Interviewer: The target is 50S ribosomal protein L30e from the DPANN group: MAKKVEIGKEVTEIKKAIEVGKIVIGTQRTLKSLKLGRLKKIFLANNCPQRTKDDIEYYSKIANVEVVNLEEPNEELGTICKKQFSISVLSIPKEE

The starting minibinder is: SIPDDIARLLRRIRRLKALEARMGRLARATGSRGARRRYRDLERAYFQEAEATMDELEDLEQLQ

A model of the two together, with the target as the first chain:
């Protein structure tokens, strides 16, 4: 039996977006881009503050943008994005 | 120097996030409605300042 743990599809998607430089990091930039209709998908850490989650879900429903609640905490998202700080919100912009 | 400024902004972000987390813990632990409101207000302020500092850091990193 293989001992490899399969990486979640969401984390793989985030890593690919980072590689091509098409990732938006942070709550303020994500909300701004969301309100401008520039986002395809949003990812929330499992410990994202509830007020932040509420704001993002409100505007994402209006814009019909998918919001994924990740299993990873904000510390892990920081590591995934190669940042020395935790990240509660990530997003991927629409393709041109 | 830009490297020194980046290091300083990183330390500030970490400090602000630690303060935010501390205020959240205090808000959950207090039985006082007035104190809880004050802790939540501080928690929100530290969160917003950390986010603004993250944006500042990212802008500075693009100058390297």
């Amino acid at each position: 039996m293989a001992k490899k743990v399969e990486i979640g599809k969401e984390v793989t998607e985030i890593k690919k977006a980072i590689e091509v430089g098409k990732i938006v990091i942070g709550t303020q930039r994500t909300l701004k881009s969301l309100k401008l209709g520039r986002l395809k998908k949003i990812f929330l850490a499992n410990n994202c503050p509830q007020r932040t989650k509420d704001d993002i879900e409100y505007y994402s429903k209006i814009a019909n943008v998918e919001v994924v609640n990740l299993e990873e905490p904000n510390e892990e998202l920081g590591t995934i994005c190669k940042k020395q700080f935790s990240i509660s919100v990530l997003s991927i912009p629409k393709e041109e | 120097s830009i490297p020194d400024d980046i290091a300083r902004l990183l330390r500030r972000i970490r400090r602000l996030k630690a303060l935010e987390a501390r205020m959240g813990r205090l808000a959950r632990a207090t039985g006082s409605r007035g104190a809880r409101r004050r802790y939540r207000d501080l928690e929100r302020a530290y969160f917003q300042e950390a986010e603004a500092t993250m944006d500042e850091l990212e802008d500075l990193e693009q100058l390297q």

Designer: All structures and outcomes here are computed predictions, not measurements.

Interviewer: True or false: the binder mutant E58→D is predicted to outperform the starting design.

Designer: False, it is predicted to underperform. E58, on the binder's second helix, lies against target R29 and forms a salt bridge with it. Aspartate keeps the charge but is one carbon shorter, so reach may matter, though the mutant cannot be placed reliably on the target.

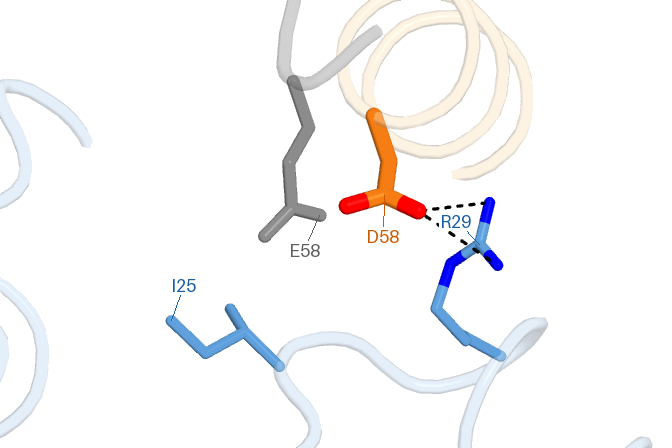
E58→D is shown with the old side chain in gray, the new one in orange, and target I25 and R29 in blue. The close-ups each come from a single predicted structure, whose polar contacts are dashed; the description keeps to bonds found in a majority of the models.

Interviewer: Consider R14→D. Does it raise, lower or preserve predicted binding?

Designer: It lowers it. From the first helix, R14 hydrogen-bonds to both the backbone and side chain of target Q84. The mutant's placement is uncertain, but a short carboxylate is unlikely to replace arginine's long hydrogen-bond donor.

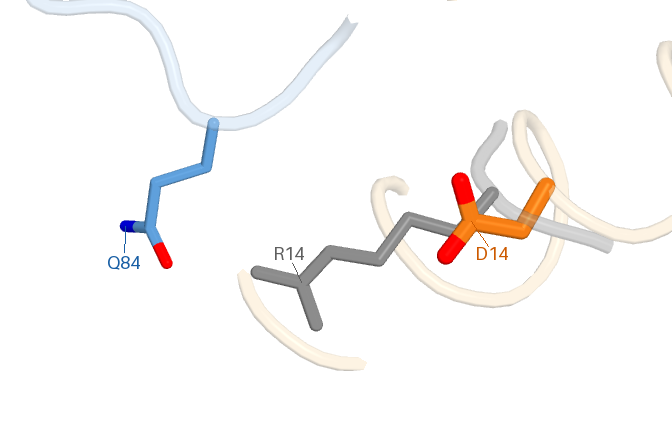
R14→D is shown with target Q84.

Interviewer: Can E58→K out-bind the starting design?

Designer: No, it is expected to fall short. Lysine puts a positive charge where glutamate pairs with target R29. Repulsion is plausible, although there is no dependable model of this complex.

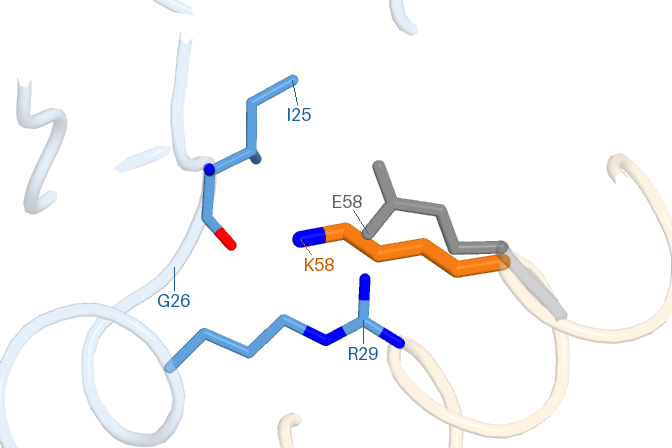
E58→K is overlaid on the earlier pose beside target I25, G26 and R29.

Interviewer: True or false: E51→L improves modelled binding.

Designer: False, it does worse. Binder E51, on the second helix, rests against target T27 and Q28 and hydrogen-bonds to their backbone. Leucine's side chain cannot make those bonds, which may be why no clear binding mode emerges.

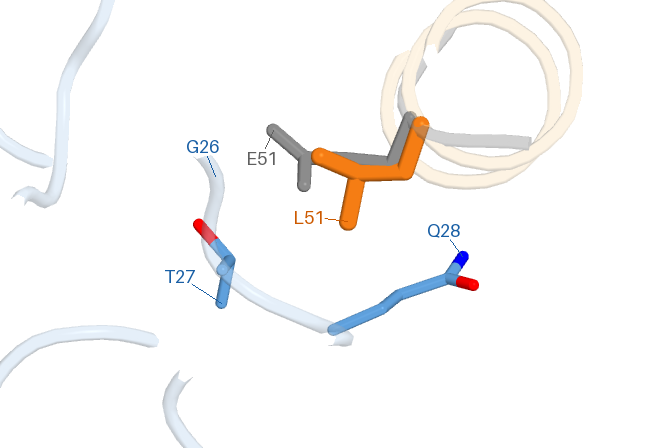
E51→L is overlaid on the earlier pose beside target G26, T27 and Q28.

Interviewer: Consider E20→L. Does predicted binding rise, fall or hold?

Designer: It falls sharply, and the binder has no settled position. E20, on the first helix, only grazes target P49, so its contacts don't explain a loss this large.

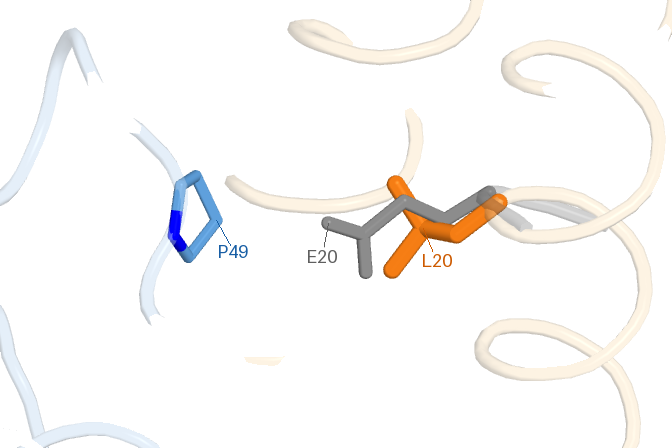
E20→L is overlaid on the earlier pose beside target P49.

Interviewer: Can F47→S out-bind the starting design?

Designer: No, it is predicted to fall short. The ring of F47, on the second helix, sits against target T27. Small, polar serine probably leaves that surface uncovered, though the mutant's arrangement is uncertain.

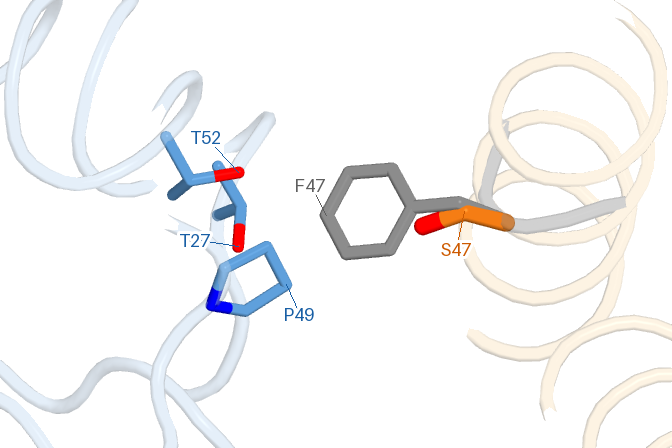
F47→S is overlaid on the earlier pose beside target T27, P49 and T52.

Interviewer: True or false: E58→Q is predicted to outperform the starting design.

Designer: True, by a wide margin, making it the best design so far. Glutamine gives up the salt bridge but stays against target R29, and now touches target I25 and hydrogen-bonds to its backbone. It has glutamate's length, and its amide can donate a hydrogen bond, which probably suits this spot better than a charge.

Elsewhere, binder L57 gains contact with target F85 as L10 and K17 lose theirs, and binder E51 loses its bond to the backbone of target Q28.

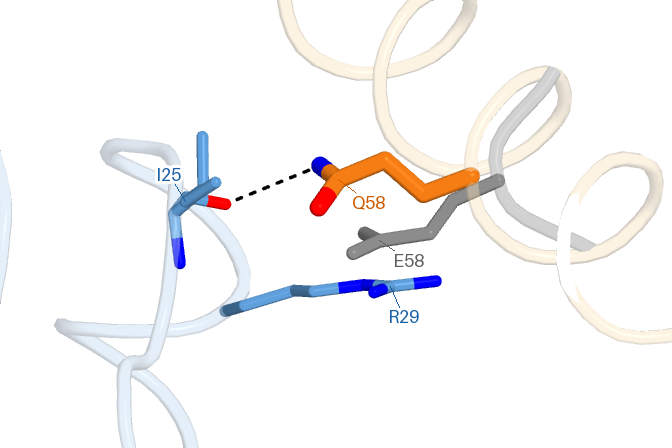
E58→Q is shown with target I25 and R29.

Interviewer: Consider adding M54→A. Does it raise, lower or preserve computed binding?

Designer: It raises it, and the substitution is kept. Like methionine, alanine at this second-helix position touches target F85, and its smaller size may let the helix settle differently. Binder Q58 gains a hydrogen bond to target R29, and binder F47 shifts from target T27 to S88. The gain comes despite lost hydrogen bonds from binder K17 to target S86 and from binder E51 to the backbone of target T27.

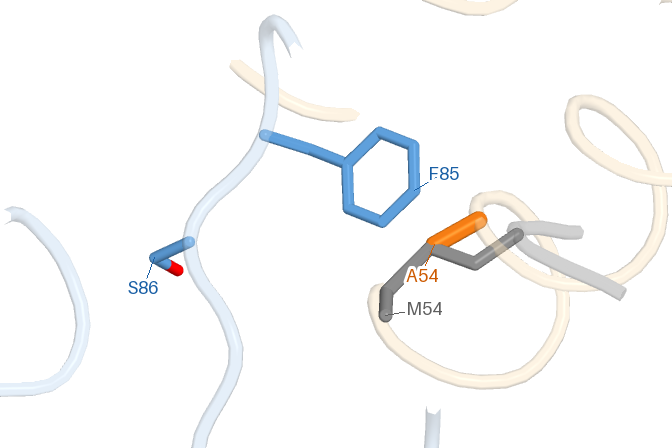
M54→A is shown with target F85 and S86.

Interviewer: Can L57→V out-bind the best design so far?

Designer: Yes, it is predicted to, and it is carried forward. Both side chains reach target F85 from the second helix, so the contacts don't explain the gain. Compact valine may simply fit the ring better.

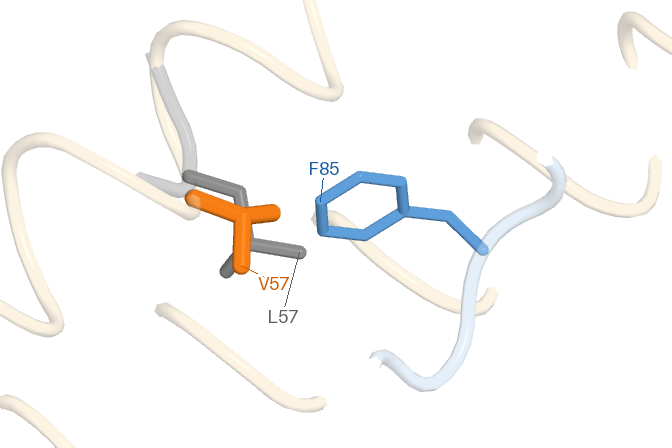
L57→V is shown with target F85.

Interviewer: True or false: adding Q62→E to M54→A/L57→V/E58→Q improves predicted binding.

Designer: False, the two roughly tie, and Q62 stays. Near the end of the second helix, glutamine has no consistent partner, whereas glutamate forms a salt bridge with target R29. Binder D55 meanwhile loses its backbone hydrogen bond to that arginine, so the changes may cancel.

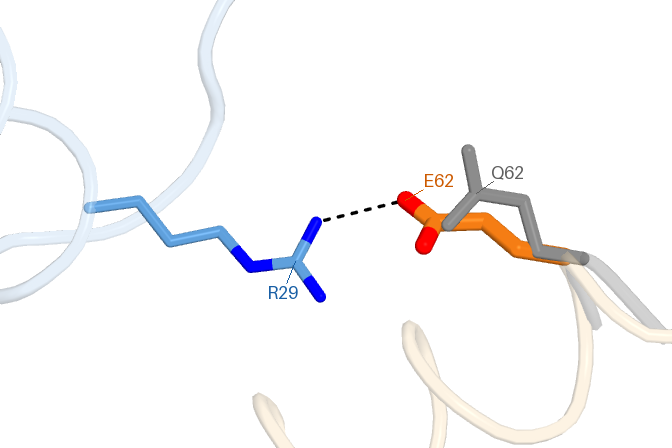
Q62→E is shown with target R29.

Interviewer: Consider D55→E. Does modelled binding rise, fall or hold?

Designer: It falls. D55, on the second helix, holds target R29 through a salt bridge and a hydrogen bond from its own backbone. Glutamate keeps the bridge and lies against the arginine, but the backbone bond disappears. The extra carbon seems to disturb the geometry.

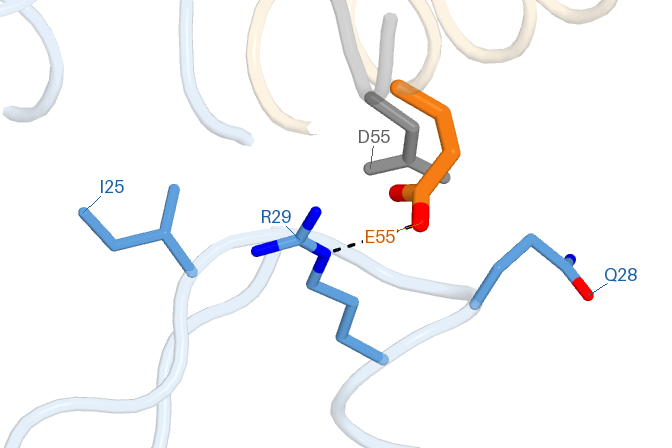
D55→E is shown with target I25, Q28 and R29.

Interviewer: Can L10→Q out-bind the best design so far?

Designer: No, it is predicted to fall far short. L10, on the first helix, leans on target Q84, while the mutant has no trustworthy placement. Polar glutamine may be a poor replacement for that nonpolar packing.

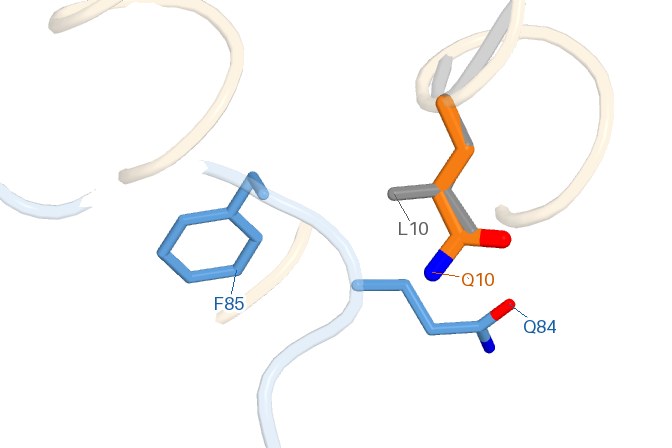
L10→Q is overlaid on the earlier pose beside target Q84 and F85.

Interviewer: True or false: F47→R is expected to outperform the best design so far.

Designer: False, it does far worse. F47 now lies against target P49 and S88, and arginine keeps only the P49 contact. Together with the serine result, this suggests that the site prefers a large nonpolar face.

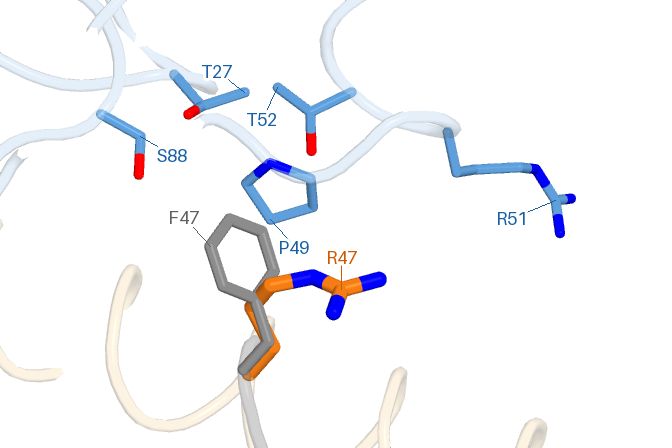
F47→R is shown with target T27, P49, R51, T52 and S88.

Interviewer: Consider A35→E. Does it raise, lower or preserve predicted binding?

Designer: It roughly preserves it, and A35 stays. Neither residue at this second-helix position makes lasting contact with the target, which probably explains why the added charge matters little.

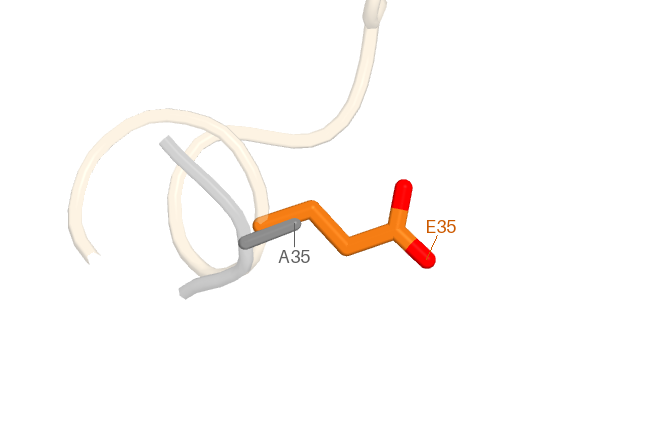
A35→E is shown with no target residue close enough to draw.

Interviewer: Can E61→W out-bind the best design so far?

Designer: No, its computed binding is far weaker. E61, late in the second helix, forms a salt bridge with target K83. Tryptophan has no charge to offer and finds no stable contact instead, so the loss apparently goes uncompensated.

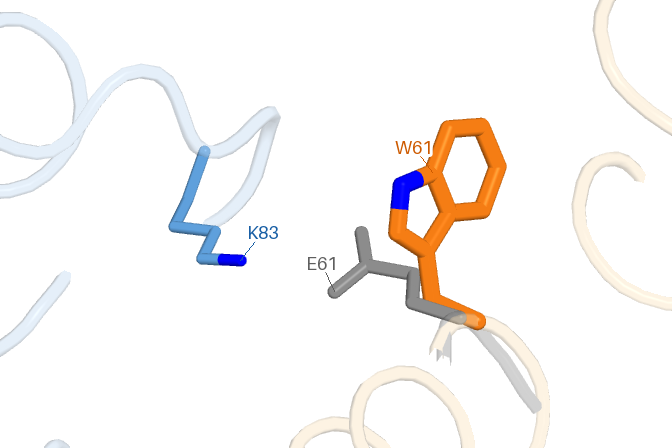
E61→W is shown with target K83.

Interviewer: True or false: Q58→W improves predicted binding.

Designer: False, it underperforms badly. Q58 touches target I25, R29 and F85, with hydrogen bonds to the I25 backbone and to R29. Tryptophan still touches I25 and R29 and trades target F85 for K83, but makes neither bond. Bulk seems no substitute for a well-placed amide.

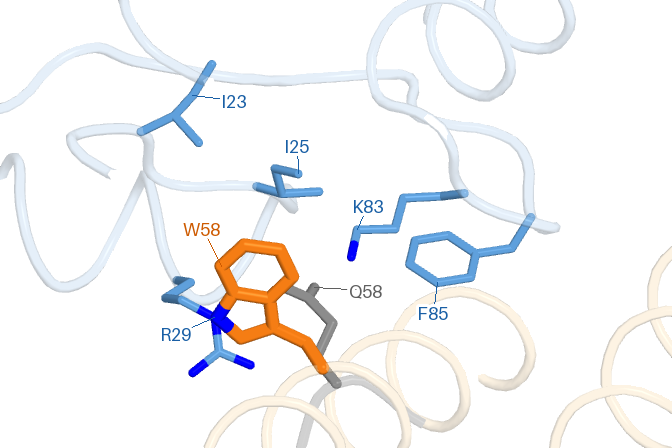
Q58→W is shown with target I23, I25, R29, K83 and F85.

Interviewer: Consider E51→H. Does modelled binding rise, fall or hold?

Designer: It falls steeply. In the best design so far, binder E51 hydrogen-bonds to target T27. The mutant gives no reliable complex, but histidine, like leucine, probably cannot reproduce the carboxylate's reach and bonding.

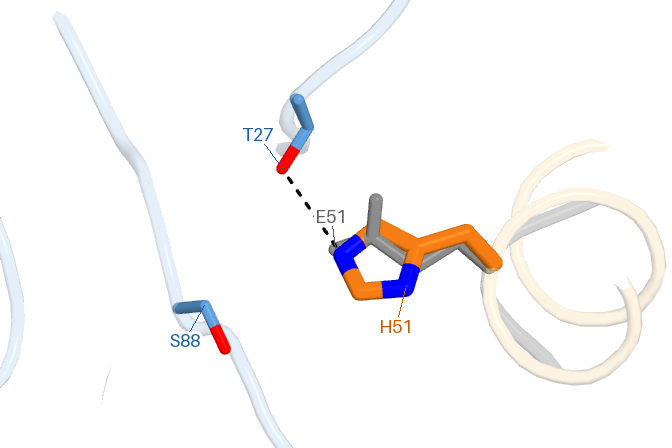
E51→H is shown with target T27 and S88.

Interviewer: Can R33→G out-bind the best design so far?

Designer: No, it is predicted to tie, so R33 stays. Neither arginine nor glycine consistently meets the target from this part of the second helix, so there appears to be little to lose.

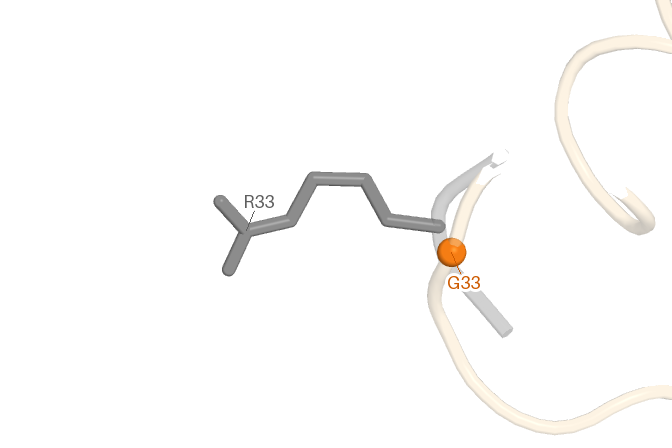
R33→G is shown with no target residue close enough to draw.

Interviewer: Which design ranks highest overall?

Designer: M54→A/L57→V/E58→Q, which has a confidently modelled interface and far better predicted binding than the start. Its sequence is: SIPDDIARLLRRIRRLKALEARMGRLARATGSRGARRRYRDLERAYFQEAEATADEVQDLEQLQ

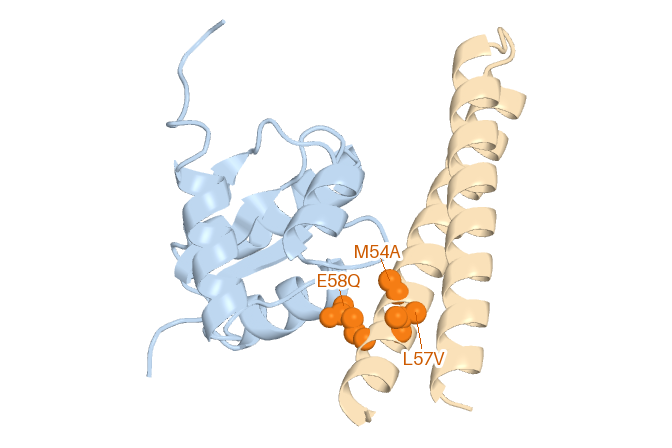
The final complex shows the target in pale blue and the binder in pale orange, with the side chains of M54→A/L57→V/E58→Q as orange spheres.

Interviewer: What does this target want from a binder?

Designer: The predictions favor an interface carried mostly by the second helix. Glutamine at 58 bonds to target R29 and the I25 backbone. Compact nonpolar residues at 54 and 57 join binder I13 around target F85. Phenylalanine at 47 covers target P49 and S88, and leucine at 10 meets target Q84.

They also favor precisely placed acids: binder E51 at target T27, D55 and D59 at target R29, and E61 at target K83. Another acid at 62 brings no predicted gain. Binder R14 and E20 look worth keeping, although neither has a clear contact in the final model.

The predictions argue against shortening position 58 or making it positive or bulky, lengthening D55, putting polar residues at 10 or 47, and trading the acids at 51 or 61 for rings or nonpolar side chains.